Target, a thioredoxin domain-containing protein from Bowmanella (possibly just one domain of it): MKVQFIVPLLLLLSGCMMTAEDAPSQSPERSNGQADTPAPTSRSLLLEDPAFRAEYEAYVPSRDELRKMTALRGKGVLVFYGDWCHDSKREVPRLLKLLDESQVNPAWLQLVPVDRNKQEPSGLYKQYKLRYTPTIIVLDQGIETHRMVERPKHSMASDLTGL

Starting design, an 86-residue minibinder: DSLEEFRREFEKILESASSAAELIRNLEKLAKRYDGAGNLRQFLRFRAKDISADGGGDSPEKLEYFKMLFRVFLEDLLEAAERESQ

This is the structural model for those sequences.
């Protein structure tokens, strides 16, 4: 019996966008909800994951990015991410490295893990209209001022500060 | 010190709360007792808005998820405070 394996070269498009065609088929009606949702994590626990830590260690922020980060002092930072999401594993550690290297302490940082349907039990994903992971949102006294969706349009620091 | 007392009070509130609304209310009281709790007050304003939007219904599983989120917030807050004191 001869089986030819054609290895399609392919496309390395971002792995975190879910289109309707690529969405997992509906699971059976059995959703147990919170039991299947990733547990909340701290930045310290997130960086214990080798994939997140490797990107944190490898990322070298530019001087210009570090200067822009000072505009996040006293702001809230809300992060939606998936631990199944390659783009999240790239960008979330980079945010943490930027905060550490710039010595910026936001007023709060909340890391919100989502499932493959981009949902989580608190309902924040719906309130902030989450569509792609990661999504990083900056809040000034509870009012959203900026967000980065999936990857930077300019740089992460520029997208989060508008500078 | 006062940071250690703040942690103990925060954890006590997490353990005793039976609803997300009780959790927010009691943490708001804690924030008023600590002059350096501006970050907690900002975070509570953000989360209180979230709870209002949800309609206030909690399951035991959802309440435990909120408690885990607030415990993570506490650890990050304390870690940031230690960095500033260096």
């Amino acid at each position: 019996m001869k089986v030819q394996f054609i290895v399609p070269l392919l496309l390395l498009l971002s792995g975190c966008m879910m289109t309707a065609e690529d969405a997992p088929s509906q699971s059976p009606e059995r959703s147990n909800g919170q039991a299947d949702t990733p547990a909340p994590t701290s930045r310290s626990l997130l960086l214990e994951d080798p994939a997140f830590r490797a990107e944190y260690e490898a990322y070298v922020p530019s001087r210009d990015e570090l200067r822009k980060m000072t505009a996040l002092r006293g702001k809230g930072v809300l992060v939606f991410y998936g631990d199944w999401c390659h783009d999240s594993k790239r960008e979330v550690p980079r945010l943490l490295k930027l905060l550490d290297e710039s010595q910026v302490n936001p007023a709060w940082l909340q890391l919100v893990p989502v499932d493959r349907n981009k949902q989580e039990p608190s309902g924040l994903y719906k309130q902030y209209k989450l569509r792609y992971t990661p999504t990083i949102i900056v809040l000034d006294q509870g009012i959203e001022t900026h967000r980065m969706v999936e990857r930077p349009k300019h740089s992460m620091a520029s997208d989060l500060t508008g500078l | 010190d006062s940071l250690e007392e703040f942690r103990r009070e925060f954890e006590k509130i997490l353990e005793s709360a039976s609803s997300a609304a009780e959790l927010i209310r009691n943490l708001e009281k804690l924030a008023k007792r600590y002059d350096g709790a501006g970050n907690l007050r900002q975070f509570l304003r953000f989360r209180a808005k979230d709870i209002s939007a949800d309609g206030g219904g909690d399951s035991p599983e959802k309440l435990e998820y909120f408690k885990m989120l607030f415990r993570v917030f506490l650890e990050d807050l304390l870690e940031a405070a230690e960095r500033e004191s260096q």

The binder's third and fourth helices face a site made of the target's strand residues Leu78, Trp108, Gln110 and Leu139, flanked by the stretches from Thr37 to Leu45 and from Glu120 to Tyr128. Every structure and outcome here is computed, and none is measured. Each mutant is built on, and compared with, the working design, meaning the best so far.

Q: What does F43H do?

A: It is predicted to impair binding. Like the phenylalanine it replaces on helix 3, histidine sits against the target's Trp108 and Gln110, and it adds a hydrogen bond to Gln110. That bond may not repay the cost of burying a more polar ring. Phe43 stays.

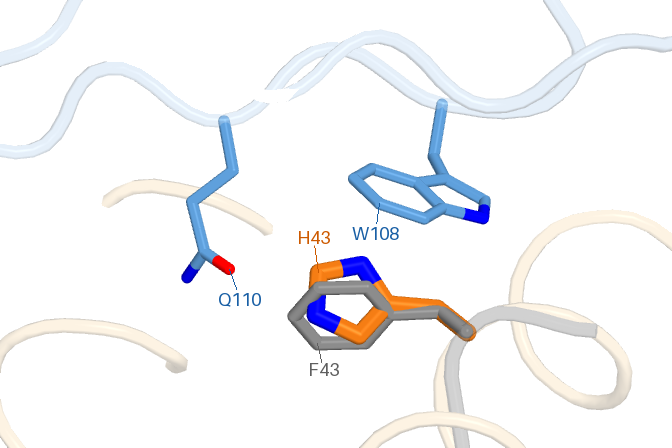
F43H beside the target's Trp108 and Gln110, with the old side chain gray, the new one orange and target residues blue. Dashes in these pictures mark polar contacts in a single prediction; the text goes by what most predictions agree on, which may be fewer bonds.

Q: How do K62V, Y65S, L69T and F73L fare together?

A: Predicted affinity is far lower, and the mutant is dropped. On helix 4, Tyr65 covers the target's Pro40, Pro121 and Ser122, Leu69 meets Pro40, and Phe73 meets Trp108. Their smaller replacements only graze these partners, so lost packing is the likely cause.

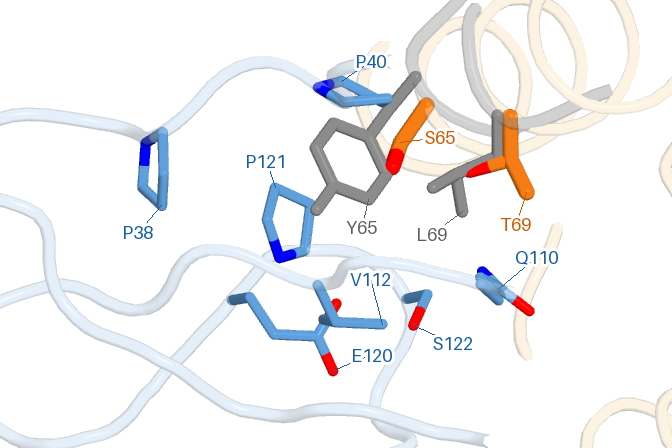
Y65S and L69T near the target's Pro40, Gln110, Pro121 and Ser122.

Q: What about Q42Y, F43V, E61M and L69F?

A: This mutant is predicted to bind much more weakly and is discarded. It disturbs binder residues that touch the target's Trp108 and Pro40, but it has no reliable docked arrangement, so contacts cannot single out a cause.

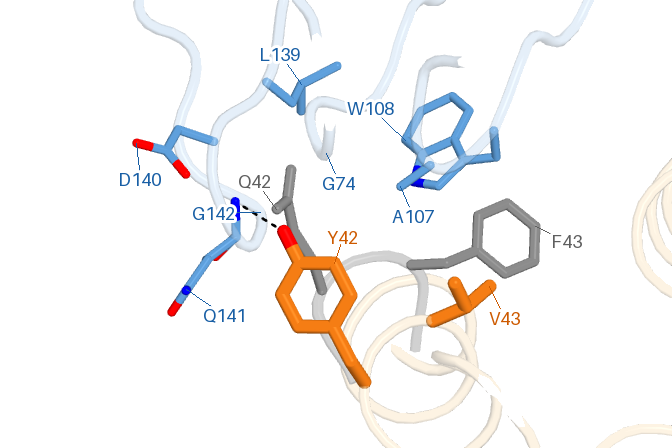
Q42Y and F43V with the target's Gly74, Ala107, Trp108 and Gln141.

Q: What happens with R47Y?

A: Predicted affinity increases. Arginine at this helix 3 position hardly reaches the target, whereas tyrosine lies against the target's Gln110 and Leu124 and hydrogen-bonds to Gln110. A rigid ring with a polar tip seems well matched to this mixed surface. The mutant becomes the working design.

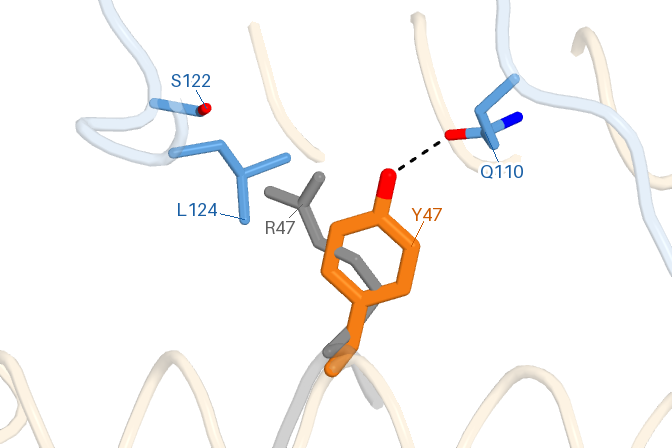
R47Y with the target's Gln110, Ser122 and Leu124.

Q: And Q42N with M68A?

A: The pair is predicted to improve binding, and both are kept. The binder's shorter Asn42 gives up the target's Gly74 backbone and Gln141, settling against Ala107 and Trp108 and hydrogen-bonding to the latter. Ala68 still touches the target's Pro40, while the binder's Tyr65 gains contact with Val112, Pro113 and Glu120. Trimming may allow a closer fit, though either substitution could be responsible.

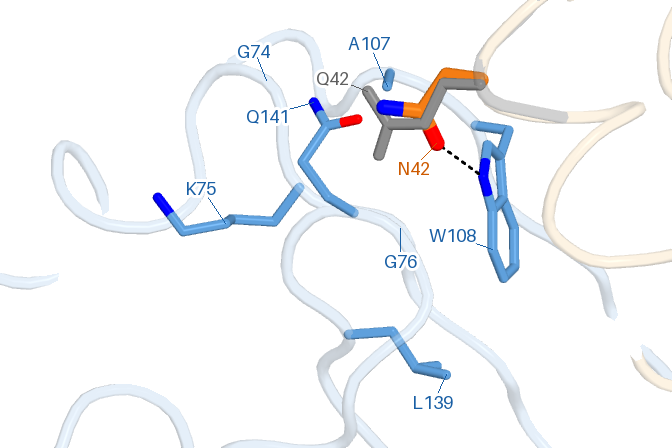
Q42N among the target's Gly74, Ala107, Trp108 and Gln141.

Q: What comes of F46N and A68I?

A: Predicted affinity decreases, so neither is kept. The binder's Phe46 fills a hydrophobic patch formed by the target's Leu78, Trp108, Tyr128 and Leu139. Asparagine turns away toward Gln141 and Gly142, and although the binder's Tyr47 picks up part of the patch, that apparently falls short. Ile68 touches the target's Pro40 just as alanine does.

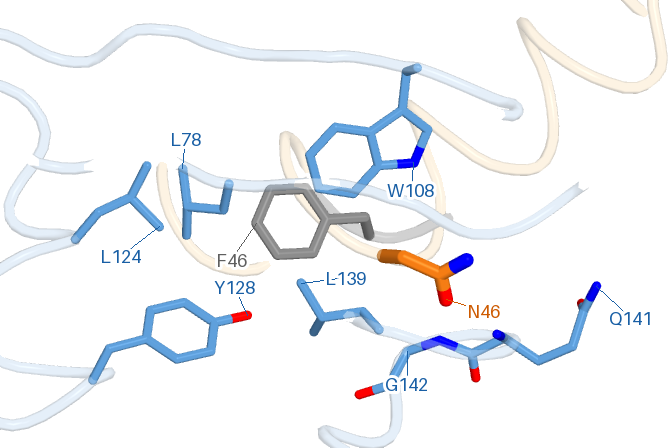
F46N with the target's Leu78, Trp108, Tyr128, Leu139 and Gln141.

Q: How does E75Y fare?

A: Predicted affinity is essentially unchanged. On helix 4, tyrosine rests on the target's Ser42, which glutamate only brushes. Covering a small polar residue at the rim probably earns little, and Glu75 stays.

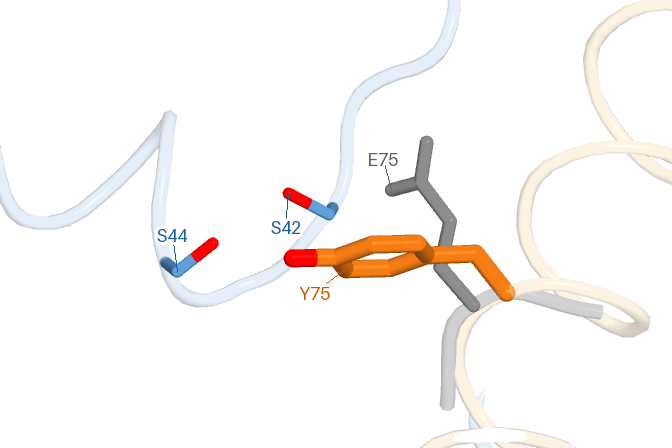
E75Y near the target's Ser42 and Ser44.

Q: What do E28L, F43L, F73N and D76E do together?

A: The mutant is predicted to bind more tightly, and all four carry forward. Leu43 preserves contact with the target's Trp108 and Gln110. Asn73 leaves Trp108 to hydrogen-bond with the target's Thr41 backbone and lie against Ser42, while the longer Glu76 bonds to both the backbone and side chain of Ser44. These polar matches plausibly outweigh the contacts the binder's Asn42 loses, though no substitution is tested alone. Leu28, on helix 2, makes no lasting contact.

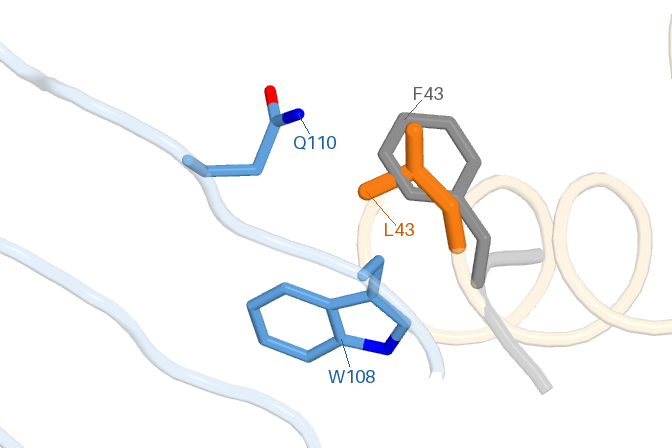
F43L against the target's Trp108 and Gln110.

Q: What follows from N42K, D50N, D54N and L69F?

A: Predicted affinity stays about level, and the working design stands. The binder's positions 42 and 54 remain marginal to the interface, Asn50 meets the target's Leu124 as aspartate does, and Phe69 keeps Pro40 while adding Gln110. These positions seem to have some latitude, unless opposing effects cancel.

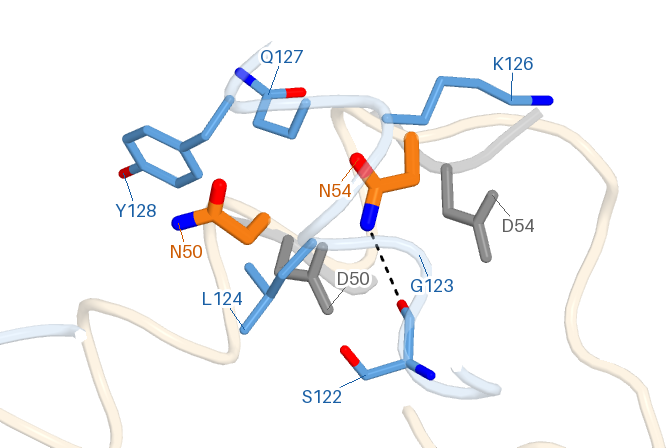
D50N and D54N near the target's Ser122, Leu124 and Lys126.

Q: How about L43I, Y65I, F66Y and L69M?

A: The set is predicted to impair binding and is left behind. Ile43 holds the target's Trp108 but loses Gln110, while the other three keep their partners and Met69 adds Gln110. Elsewhere the binder's Asn73 lets go of the target's Thr41 and Ser42. That loss may matter, but gains by the binder's Asn42 and Tyr47 blur the explanation.

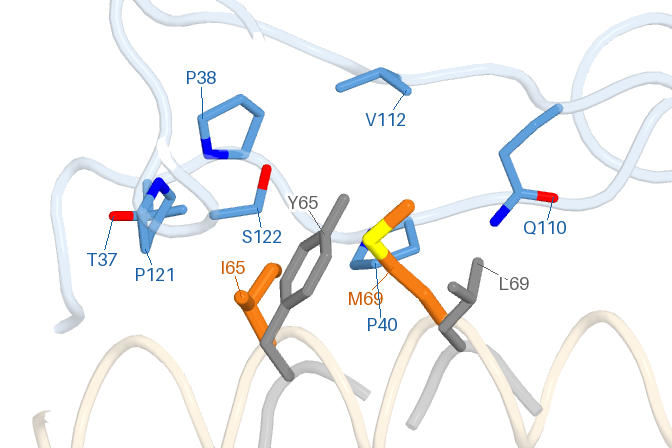
Y65I and L69M with the target's Pro40, Gln110, Pro121 and Ser122.

Q: What is the effect of L43S, F46R, Y65N and E76S?

A: Predicted affinity decreases sharply, and the mutant is set aside. No dependable placement on the target emerges. Making three packing residues polar while shortening the partner of the target's Ser44 presumably removes too much support at once.

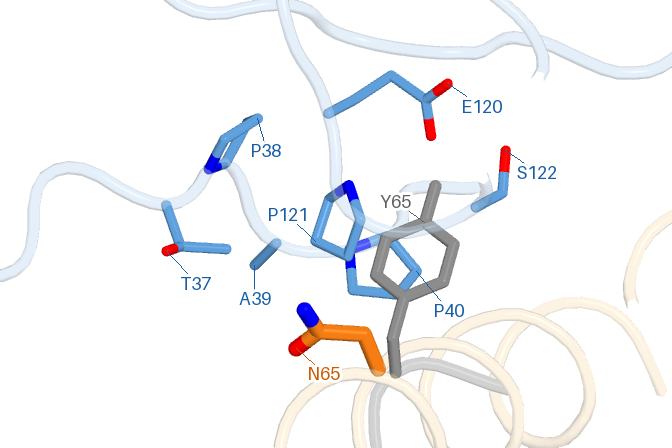
Y65N laid onto the earlier design's pose, near the target's Pro40, Pro121 and Ser122.

Q: And N39V, F46A, F66Y and E76K?

A: Predicted affinity is much lower, so none is adopted. The binder docks differently: Val39, Ala46 and Lys76 find no consistent partner, and Tyr66 only skims the target's Gln110. Alanine cannot fill the hydrophobic patch and lysine cannot accept hydrogen bonds from the target's Ser44, which may explain the move.

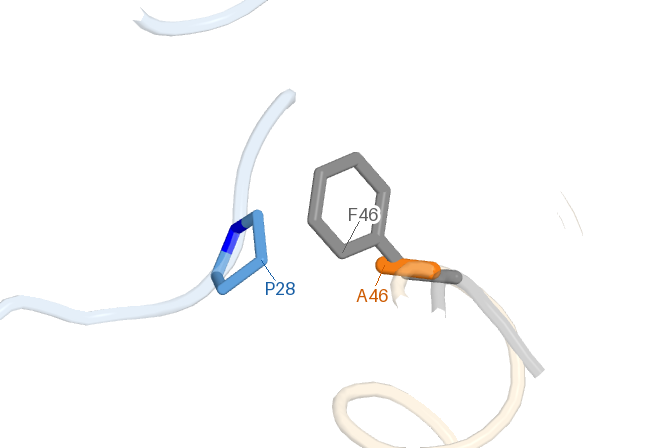
F46A with the target's Pro28, the old binder laid onto the new pose.

Q: What happens with L43V, F46I, D54M and E61A?

A: The mutant is predicted to bind far more weakly and goes no further. The binder shifts, Val43 loses the target's Trp108, and Ile46 keeps Trp108 and Leu124 but misses Leu78, Tyr128 and Leu139. Since positions 54 and 61 are peripheral, the likelier problem is that these shorter, β-branched side chains lack reach.

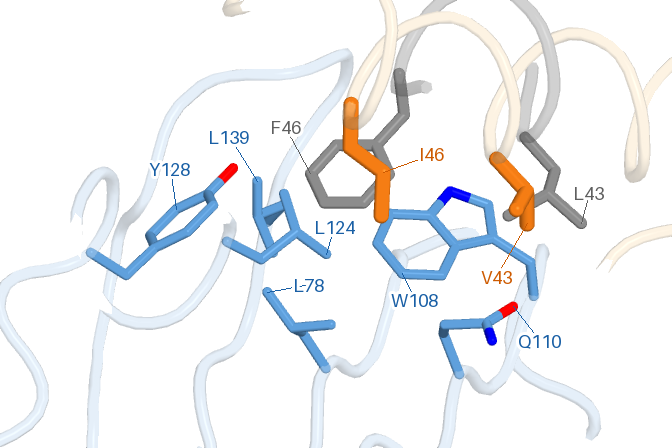
F46I and L43V with the target's Leu78, Trp108, Gln110, Leu124, Tyr128 and Leu139.

Q: What do L43N and Y65K do?

A: They are predicted to impair binding severely, and both are dropped. The binder relocates, with Asn43 hydrogen-bonding to the target's Glu55 and Arg94, and Lys65 forming a salt bridge with Glu57. These bonds appear to be poor compensation for the packing on Trp108 and the prolines.

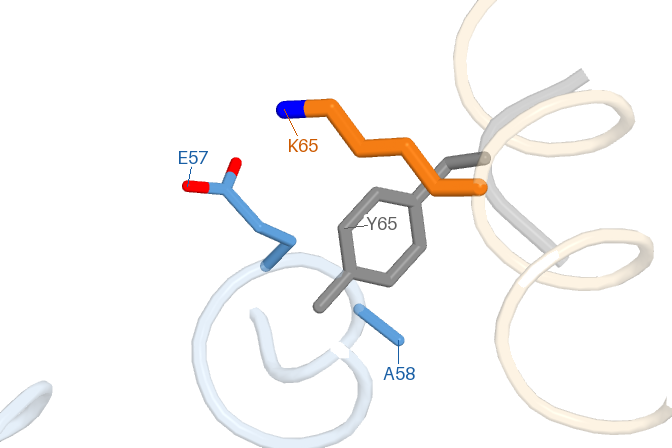
Y65K with the target's Glu57 and Ala58, the old binder laid onto the new pose.

Q: How do N42D, F46L, Y65H and V72A fare?

A: Predicted affinity is lower, leaving the working design unchanged. Leu46 retains the target's Trp108, Leu124 and Tyr128 but not Leu78 or Leu139, and Ala72 loosens its hold on Thr41 and Ser42. His65 keeps tyrosine's partners, and position 42 stays marginal. Thinner packing is a reasonable explanation.

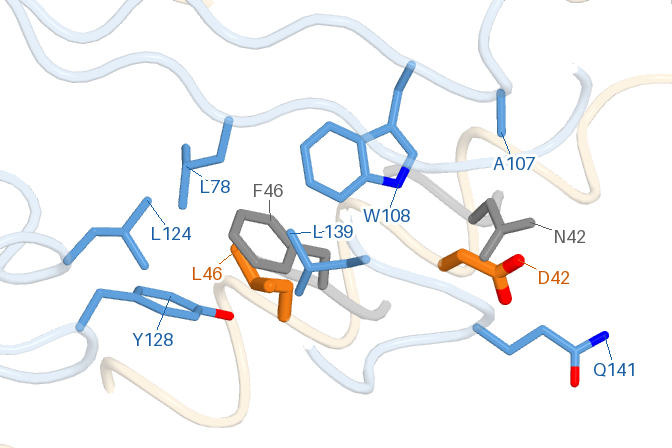
F46L and N42D near the target's Leu78, Trp108, Leu124, Tyr128 and Leu139.

Q: What about N39Q and G55K?

A: Predicted affinity hardly moves, and neither is kept. The longer Gln39 adds a hydrogen bond to the target's Pro106 backbone and contact with Trp108, while Lys55, in a binder loop, finds no steady partner. The binder's Phe46 meanwhile slips off the target's Leu78 and Leu139, so gains and losses may cancel.

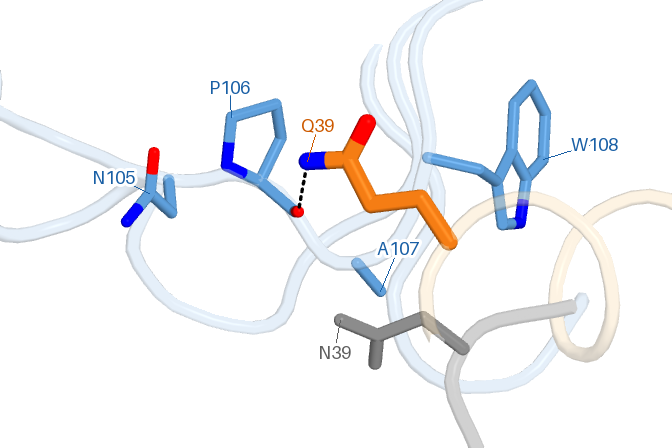
N39Q beside the target's Pro106, Ala107 and Trp108.

The best design overall carries E28L, Q42N, F43L, R47Y, M68A, F73N and D76E. Its modelled interface is confident, and its predicted affinity is far higher than that of the starting design.

Its sequence: DSLEEFRREFEKILESASSAAELIRNLLKLAKRYDGAGNLRNLLRFYAKDISADGGGDSPEKLEYFKALFRVNLEELLEAAERESQ

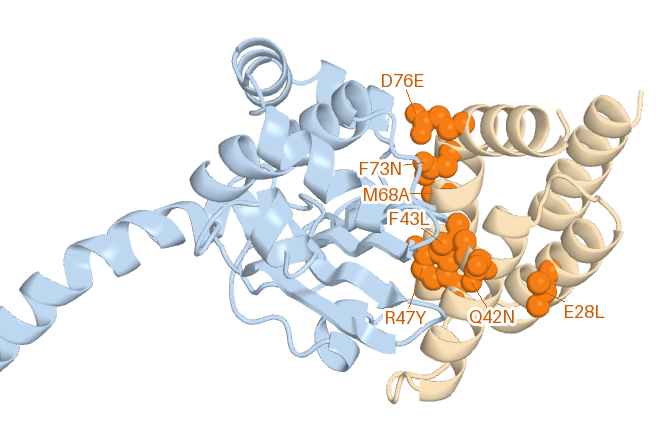
The final complex, with the target pale blue, the binder pale orange and side chains that differ from the start as orange spheres.

So what does this target want? On helix 3, the predictions favor Phe46 spanning the target's Leu78, Trp108, Leu124, Tyr128 and Leu139, a nonpolar side chain with leucine's reach at 43, and Tyr47 hydrogen-bonding to the target's Gln110. On helix 4, they favor Tyr65 and a sizeable hydrophobic residue at 69 over the target's Pro40, then Val72, Asn73 and Glu76 along its Thr41 to Ser44 stretch, the last two supplying hydrogen bonds.

The predictions disfavor polar or β-branched residues at binder position 43, and every mutant replacing Phe46 or Tyr65 fares worse, although those replacements always come with other substitutions. Extra contacts at the rim bring little predicted benefit, and new polar bonds do not appear to make up for lost central packing.